The target is a creatinase N-terminal domain-containing protein from a marine sediment metagenome, possibly just one domain of it. The site is mostly strands and loops, mixing charged, polar and hydrophobic side chains.

Target sequence: MTTTRQDIRRWIIEGIERGATHVVIMCDTFDYEDYPVYIMPGEDPRDKASHENMQRPMECYDLRMDIDAQLNERRANHWDM

Starting antibody Fv: VH: QVQLVQSGAEVKKPGSSVKVSCKASGGSSSLGNVSWVRQAPGQGLEWMGWIDTVFGIINYAQKFQGRVIITADESSNTAYMELNSLKSEDTAVYYCAKMVVSYVYIGGTRRRRVRQIWGQGTMVTVSS VL: DIVLTQTPLSLPVSLGDQASISCRSSQSPLIINGKNYLHWYLQKPGQSPKLLIYKASNRASGVPDRFSGSGSGTDFTLKISRVEAEDLGVYFCSQNSSSYQYTFGAGTKLELK

In silico complex, binder last:
Amino acid sequence: MTTTRQDIRRWIIEGIERGATHVVIMCDTFDYEDYPVYIMPGEDPRDKASHENMQRPMECYDLRMDIDAQLNERRANHWDM
Amino acid sequence: QVQLVQSGAEVKKPGSSVKVSCKASGGSSSLGNVSWVRQAPGQGLEWMGWIDTVFGIINYAQKFQGRVIITADESSNTAYMELNSLKSEDTAVYYCAKMVVSYVYIGGTRRRRVRQIWGQGTMVTVSS
Amino acid sequence: DIVLTQTPLSLPVSLGDQASISCRSSQSPLIINGKNYLHWYLQKPGQSPKLLIYKASNRASGVPDRFSGSGSGTDFTLKISRVEAEDLGVYFCSQNSSSYQYTFGAGTKLELK
């Protein structure tokens, strides 16, 4: 896992700008590239975070909660709608 | 530099099994993903299966389902591929391969470097 | 399973030529995060294969910029802008499917005419 806290903060800012409720950090297990999936109001992050094929969810940030507290966690697991 | 070193060539009789090892050395942490690919003499490449030790994933090509067992020993950074019920058609060079990701800094910008390393190949000959 | 059809099977060239190799899949390869899971390899005589292009258009580390990949849907292309002697060998495309069935094309031999 080589994604930095600064990478995640950047994606959180983008998620807030999009009006997302969560951002899920996904990993592509082919080349281990991490990428964000933005969860919009009314969507369930568990439905959008695929475990199929080469996709693996790593973390889920709830953008409605304290961001800095979540970034200080060892692993963010805030999956509640 | 990460290297993959495979076990030596083997000559097997039909109906027997072979287990090829693939040791990752010169790298740091986990074995990560390892794919197994074979190549019959004068022919193309054939994917057999894949193991990812970070996520605990094992997948087999449908052609080999039931005959192939892929495992890993993280303490020795070694992956294994076992092929059972060998036939003459299984005569091939067997390769392991792994993705390697690293980062470099150029002018304060972090760049992602992706490459794939391959073992030297293990010739398995199946003959009566 | 997805069948990959490469054309041509043999591509004779002179050094310095541009070369173009086609890979057609029987159905669209896996797409994750907007990326097509179609890859290109070079195998030189007596050597293990080497990854050149991954996810249709990304060069692996250490691969010269004369190599480029493109395509989407079912049609993918590898181009070499100026062939060098070290580029000779057999090129394979490969794909990942949603059922974990990874396949390779039959190969295209790039050789001197």
């Amino acid at each position: 896992m080589t994604t930095t806290r600064q990478d995640i903060r950047r994606w959180i800012i983008e998620g807030i700008e999009r009006g997302a409720t969560h951002v899920v950090i996904m990993c592509d297990t082919f080349d281990y590239e991490d990428y964000p999936v933005y969860i919009m109001p009314g969507e369930d992050p568990r439905d959008k975070a695929s475990h199929e094929n080469m996709q693996r969810p790593m973390e889920c940030y709830d953008l409605r909660m304290d961001i800095d507290a979540q970034l200080n966690e060892r692993r963010a697991n805030h999956w509640d709608m | 530099q990460v290297q993959l070193v495979q076990s030596g060539a083997e000559v097997k009789k039909p109906g027997s099994s072979v287990k090829v090892s693939c040791k990752a050395s010169g790298g740091s942490s986990s074995l990560g993903n390892v794919s197994w690919v074979r190549q019959a003499p004068g022919q193309g490449l054939e994917w057999m299966g894949w193991i990812d030790t970070v996520f605990g994933i094992i997948n087999y090509a449908q052609k080999f389902q039931g005959r192939v067992i892929i495992t890993a020993d993280e303490s020795s950074n070694t992956a294994y591929m076992e092929l059972n019920s060998l036939k003459s058609e299984d005569t091939a060079v067997y390769y392991c391969a792994k993705m390697v990701v690293s980062y470099v800094y150029i002018g304060g910008t972090r760049r992602r470097r992706v490459r794939q390393i391959w073992g030297q190949g293990t010739m398995v000959t199946v003959s009566s | 399973d997805i069948v990959l059809t490469q054309t041509p099977l043999s591509l004779p060239v002179s050094l310095g030529d541009q070369a173009s190799i086609s890979c057609r899949s029987s159905q669209s390869p896996l797409i994750i995060n907007g990326k097509n899971y179609l890859h290109w390899y070079l195998q030189k005589p007596g050597q293990s294969p080497k990854l050149l292009i991954y996810k249709a258009s990304n060069r692996a580390s250490g691969v010269p910029d004369r190599f480029s990949g493109s395509g989407s849907g079912t049609d993918f292309t590898l181009k070499i802008s100026r062939v060098e002697a070290e580029d000779l060998g057999v090129y394979f495309c490969s794909q990942n499917s949603s059922s974990y069935q990874y396949t390779f094309g039959a190969g295209t031999k790039l050789e001197l005419k």

Every structure and outcome here comes from computed models of the complex, not from measurement. Numbering runs sequentially along each chain, and antibody residues are marked heavy-chain or light-chain.

## Trial 1: CDR-H2 and CDR-L3

What follows from heavy-chain p.Ile57Glu + light-chain p.Tyr102Lys, where the isoleucine rests against target Arg56 and the tyrosine against target Met54?

Predicted affinity is higher, and this design becomes the parent, the basis for further mutations. The glutamate forms a salt bridge with target Arg56, while the lysine finds no stable partner. Light-chain Leu30 also gains contact with target Met54. Charge pairing plausibly helps, though neither mutation is tested alone.

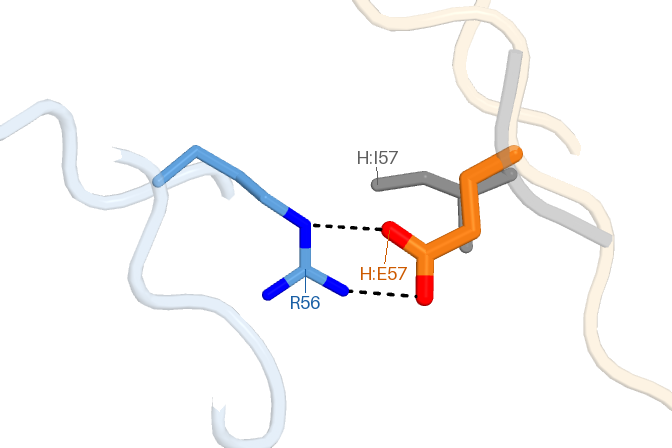
Heavy-chain p.Ile57Glu beside target Arg56, with the old side chain gray, the new one orange and the target blue. Only one of the repeated predictions is pictured each time, with dashes for its possible hydrogen bonds; the text counts only contacts that most of the models share.

## Trial 2: Lysine to glutamine

Does light-chain p.Lys102Gln matter, given that the lysine has no lasting target contact?

Predicted binding is essentially unchanged, so the parent stays. Glutamine is equally unengaged, suggesting that the charge here contributes little.

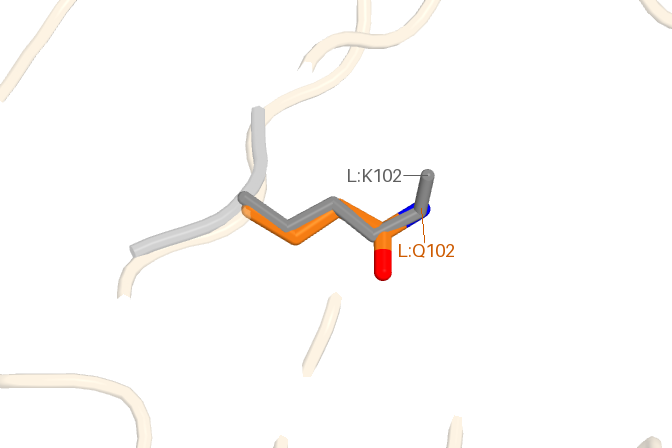
Light-chain p.Lys102Gln, with no target residue near enough to draw.

## Trial 3: Two tyrosines

Heavy-chain Tyr103 touches target Thr2, while light-chain Tyr37 hydrogen-bonds to target Asp28 and lies against Phe30 and Met54. How does heavy-chain p.Tyr103Phe + light-chain p.Tyr37Arg fare?

Predicted affinity is much lower, and the pair is dropped. Phenylalanine still touches target Thr2. Arginine makes a salt bridge to target Asp28 and a hydrogen bond to the Asn53 backbone, but gives up Phe30 and Met54. Lost ring packing probably outweighs the new polar bonds, although both mutations may contribute.

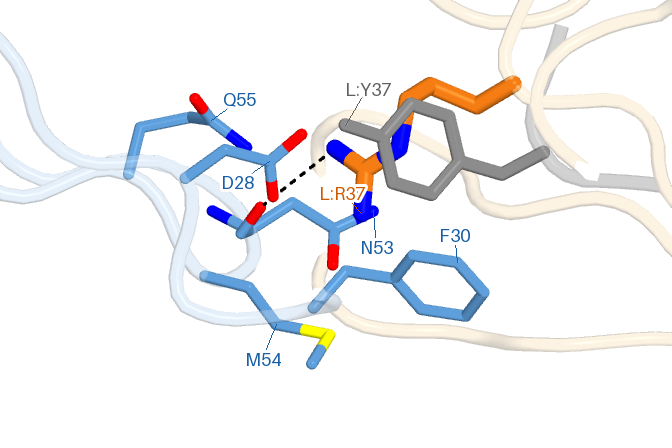
Light-chain p.Tyr37Arg among target Asp28, Phe30, Asn53, Met54 and Gln55.

## Trial 4: Tyrosine to tryptophan

What if light-chain p.Tyr37Trp puts a larger ring where that tyrosine meets target Asp28, Phe30 and Met54?

This is expected to reduce affinity sharply, and the parent is kept. Tryptophan touches all three but lacks the hydrogen bond, and light-chain Leu30 and Ile32 lose target Met54. An aromatic ring alone seems insufficient, and the bulk may displace its neighbours.

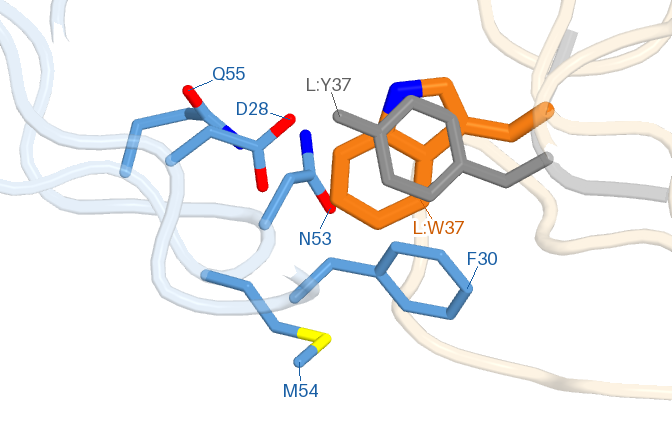
Light-chain p.Tyr37Trp among target Asp28, Phe30, Asn53, Met54 and Gln55.

## Trial 5: A CDR-H2 glycine

Heavy-chain Gly56 makes no consistent target contact. What does adding a charge with p.Gly56Asp do?

It leaves predicted binding about level and is not retained. The aspartate finds no target partner either, which probably explains the indifference.

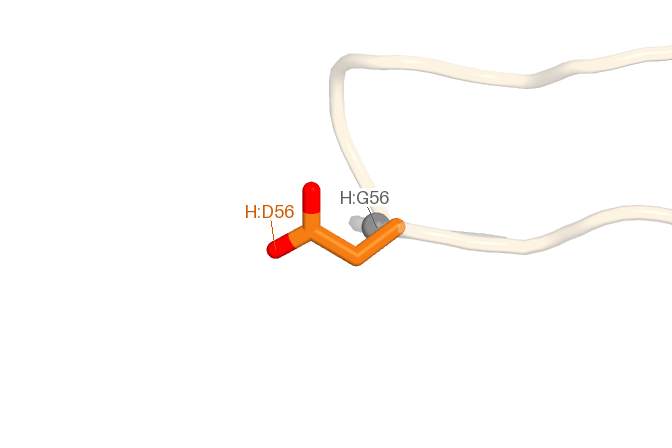
Heavy-chain p.Gly56Asp, with no target residue within drawing range.

## Trial 6: Amide to acid

Light-chain Asn96 sits against target Met54. How does the interface respond to p.Asn96Asp?

Predicted affinity hardly moves, and the parent stands. Aspartate keeps the contact, so size may matter more than charge here.

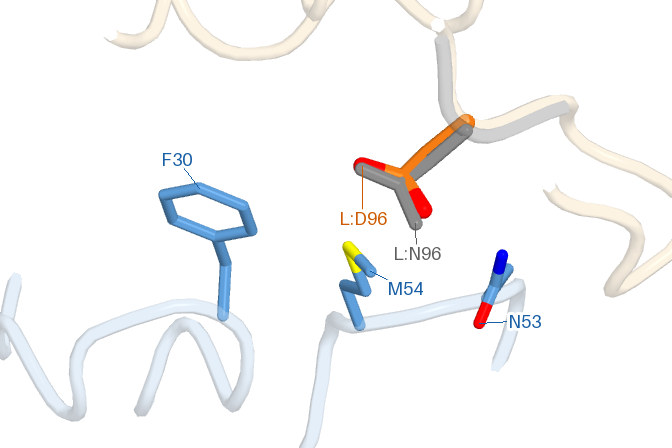
Light-chain p.Asn96Asp near target Phe30, Asn53 and Met54.

## Trial 7: CDR-H1 and CDR-L1

What comes of heavy-chain p.Gly32Lys + light-chain p.Lys35Arg, whose original residues only graze target Tyr32 and Glu33, respectively?

Predicted binding is about the same, and neither is carried forward. The new lysine leans on target Tyr32, and the arginine forms a salt bridge with target Glu33. These added contacts do not explain the flat result.

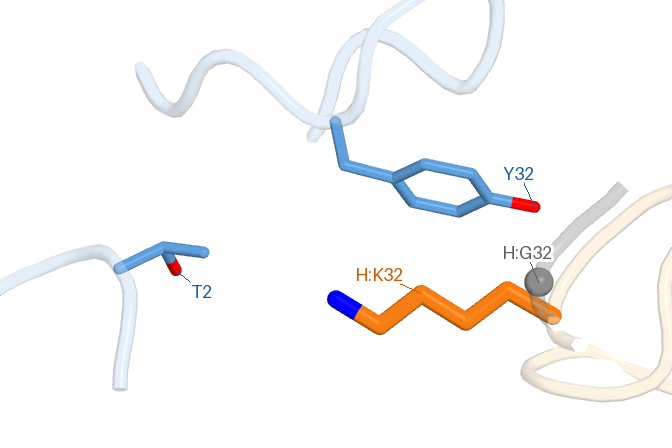
Heavy-chain p.Gly32Lys with target Thr2 and Tyr32.

## Trial 8: Isoleucine to proline

Light-chain Ile32 nestles against target Tyr35, Met54 and Gln55. What happens with p.Ile32Pro?

Predicted binding is greatly reduced, so isoleucine stays. Proline holds none of those contacts, and light-chain Leu30 loses target Asn53 and Met54. Its short, backbone-constraining ring may reshape the loop, and new contacts from neighbours to target Gln55 apparently cannot compensate.

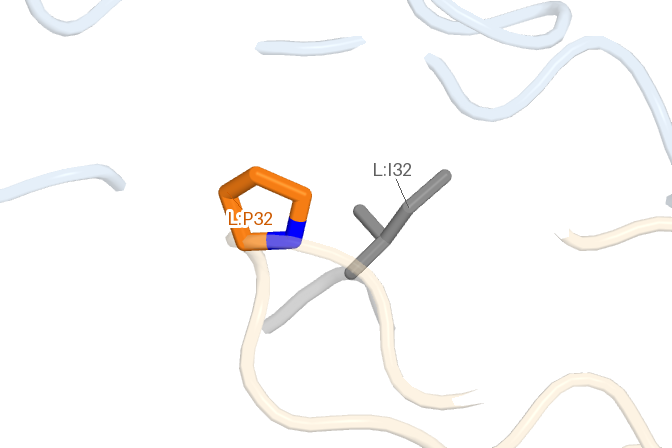
Light-chain p.Ile32Pro, with the old binder overlaid on the new pose and no target residue close enough to show.

## Trial 9: Leucine to valine

Does light-chain p.Leu30Val make a difference where leucine contacts target Asn53 and Met54?

Predicted affinity is far lower, and the mutation is discarded. Valine only brushes target Asn53, and both it and light-chain Ile32 are out of contact with target Met54. Valine is hydrophobic too, so the likely issue is its shorter reach.

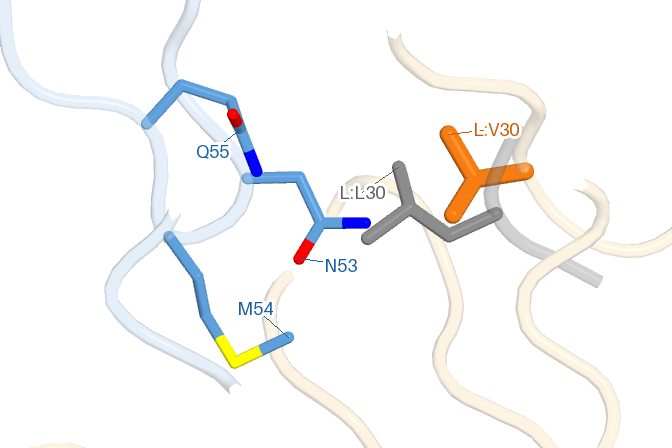
Light-chain p.Leu30Val beside target Asn53, Met54 and Gln55.

## Trial 10: Tyrosine to histidine

Light-chain Tyr37 hydrogen-bonds to target Asp28 and touches Phe30 and Met54. What does the smaller ring of p.Tyr37His bring?

It is expected to enhance affinity, and this design becomes the parent. Histidine keeps the bond to target Asp28 and the packing against Phe30, though it leaves Met54. Light-chain Ile32 now reaches target Asp28, and heavy-chain Phe55 regains target Tyr32. A compact polar ring may preserve both roles while letting nearby residues settle closer.

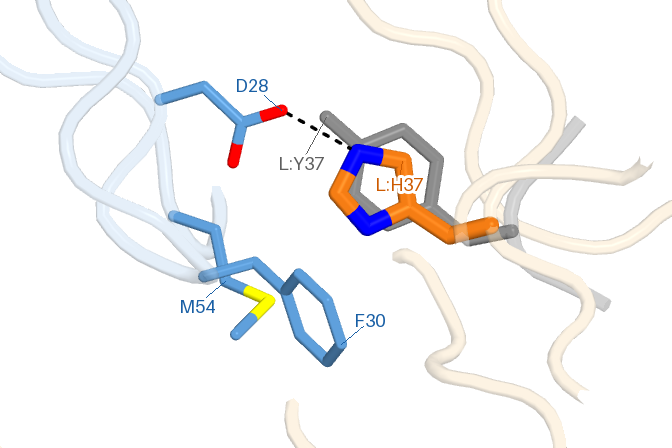
Light-chain p.Tyr37His with target Asp28, Phe30 and Met54.

## Trial 11: Glutamate and glutamine

Heavy-chain Glu57 pairs with target Arg56, and light-chain Gln101 skims target Asn53. Where does heavy-chain p.Glu57Asp + light-chain p.Gln101Ile lead?

Predicted binding is reduced, and the parent remains. Aspartate scarcely reaches target Arg56, isoleucine has no stable contact, and heavy-chain Tyr103 loses a hydrogen bond to target Thr2. The acid is probably too short for the salt bridge, though its effect is not isolated.

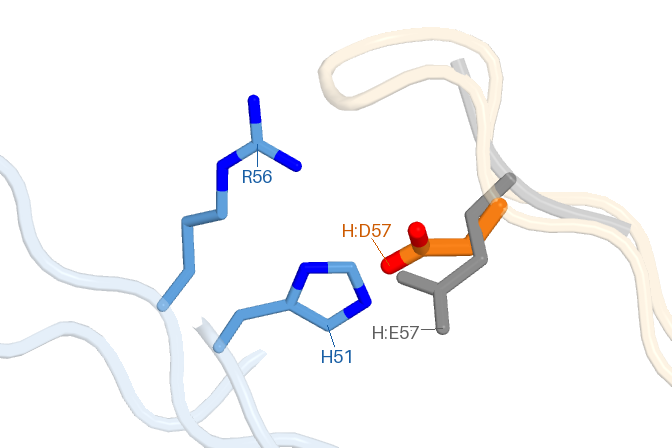
Heavy-chain p.Glu57Asp near target His51 and Arg56.

## Trial 12: A CDR-H3 arginine

Heavy-chain Arg110 hydrogen-bonds to the backbone of target Thr2. What is the effect of p.Arg110Thr?

Predicted affinity holds roughly steady, leaving the parent in place. Threonine makes no lasting contact, so this bond near the target's N-terminus appears dispensable.

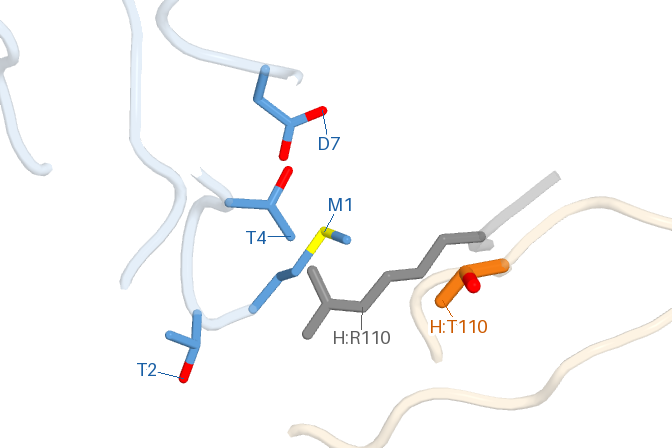
Heavy-chain p.Arg110Thr with target Met1, Thr2, Thr4 and Asp7.

## Trial 13: Two hydrophobic side chains

Heavy-chain Gly32 lightly meets target Tyr32, while light-chain His37 engages target Asp28 and Phe30. How does heavy-chain p.Gly32Met + light-chain p.His37Ile compare?

The pair is expected to reduce affinity greatly and is set aside. Methionine settles against target Tyr32, but isoleucine loses both the Asp28 hydrogen bond and the Phe30 packing. Neighbours also lose their hold on target Met54 and Glu33. Earlier trials make the light-chain mutation the likelier cause, without proving it.

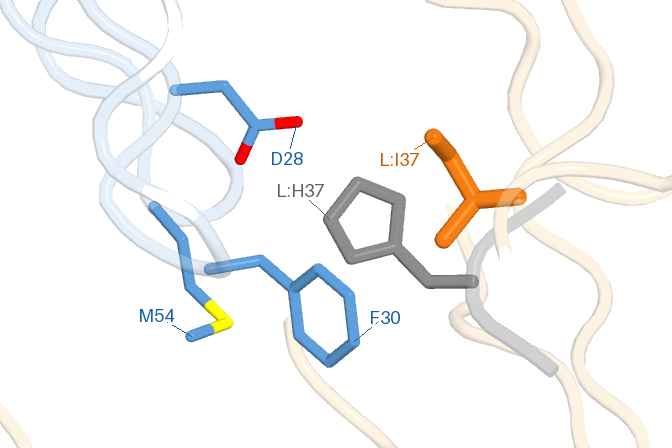
Light-chain p.His37Ile with target Asp28, Phe30 and Met54.

## Trial 14: CDR-H3 and CDR-L1

Heavy-chain Tyr103 hydrogen-bonds to target Thr2, and light-chain Ile32 contacts target Asp28, Tyr35, Met54 and Gln55. What results from heavy-chain p.Tyr103Arg + light-chain p.Ile32His?

Predicted affinity is much lower, so neither is kept. Arginine shifts to target Met1. Histidine bonds to the backbone of target Lys48 but retains only Tyr35 of the old partners, and light-chain Leu30 loses target Asn53 and Met54. As with proline, disturbed CDR-L1 packing is plausible, though the heavy-chain mutation may share responsibility.

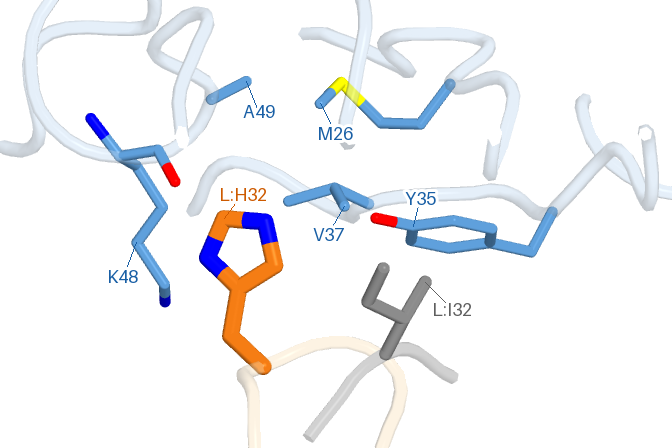
Light-chain p.Ile32His near target Met26, Tyr35, Val37, Lys48 and Ala49, with the old binder overlaid on the new pose.

## Trial 15: CDR-H1 and CDR-H2

What about heavy-chain p.Gly32Asp + heavy-chain p.Asn59Tyr, replacing residues in marginal contact with target Tyr32 and Asn53, respectively?

Predicted binding is effectively unchanged, and the parent is retained. Aspartate rests on target Tyr32, tyrosine just reaches target Arg56, and heavy-chain Asn33 loses its backbone hydrogen bond to target Tyr32. Small gains and losses may cancel.

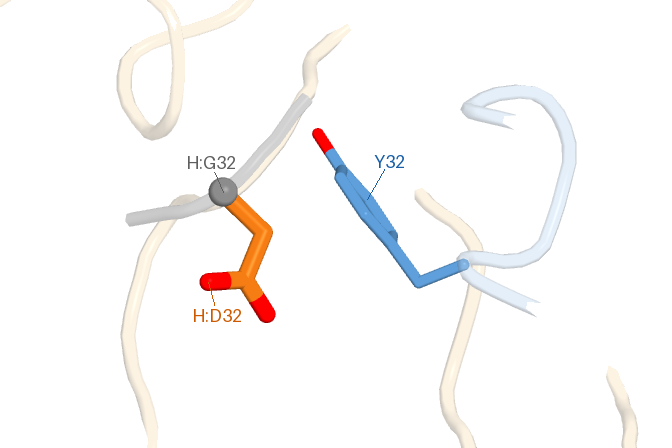
Heavy-chain p.Gly32Asp beside target Tyr32.

## What the predictions favor

The best design comes from trial 10 and carries heavy-chain p.Ile57Glu + light-chain p.Tyr37His + light-chain p.Tyr102Lys. Its predicted affinity is far higher than the starting design's, and its interface is modelled with confidence.

Final sequence: VH: QVQLVQSGAEVKKPGSSVKVSCKASGGSSSLGNVSWVRQAPGQGLEWMGWIDTVFGEINYAQKFQGRVIITADESSNTAYMELNSLKSEDTAVYYCAKMVVSYVYIGGTRRRRVRQIWGQGTMVTVSS VL: DIVLTQTPLSLPVSLGDQASISCRSSQSPLIINGKNHLHWYLQKPGQSPKLLIYKASNRASGVPDRFSGSGSGTDFTLKISRVEAEDLGVYFCSQNSSSYQKTFGAGTKLELK

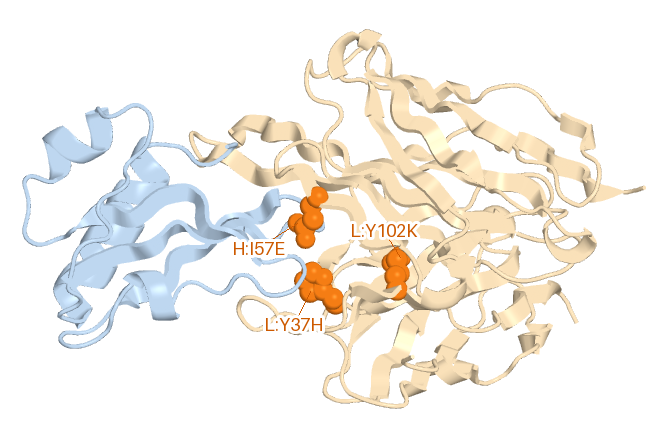
The final complex, with the target pale blue, the binder pale orange and the mutated side chains as orange spheres.

The predictions favor a closely fitted CDR-L1. Light-chain position 37 does best with a compact ring that both hydrogen-bonds to target Asp28 and packs against Phe30. Light-chain Leu30 and Ile32 supply hydrophobic reach toward target Met54, and every large setback includes losing the leucine's contact there. At heavy-chain position 57, the models favor an acid long enough to pair with target Arg56.

Other modelled contacts remain untested by mutation: heavy-chain Asn33, Asp52 and Phe55 surround target Tyr32, while heavy-chain Arg112 and light-chain Lys55 meet the target's acidic patch around Asp31.

The predictions argue against shortening light-chain Leu30, putting proline or probably histidine at light-chain position 32, or sacrificing either role of light-chain position 37. The substitutions tried at heavy-chain positions 32, 56, 59 and 110 and light-chain positions 35 and 96 show no clear predicted benefit, even when they add contacts.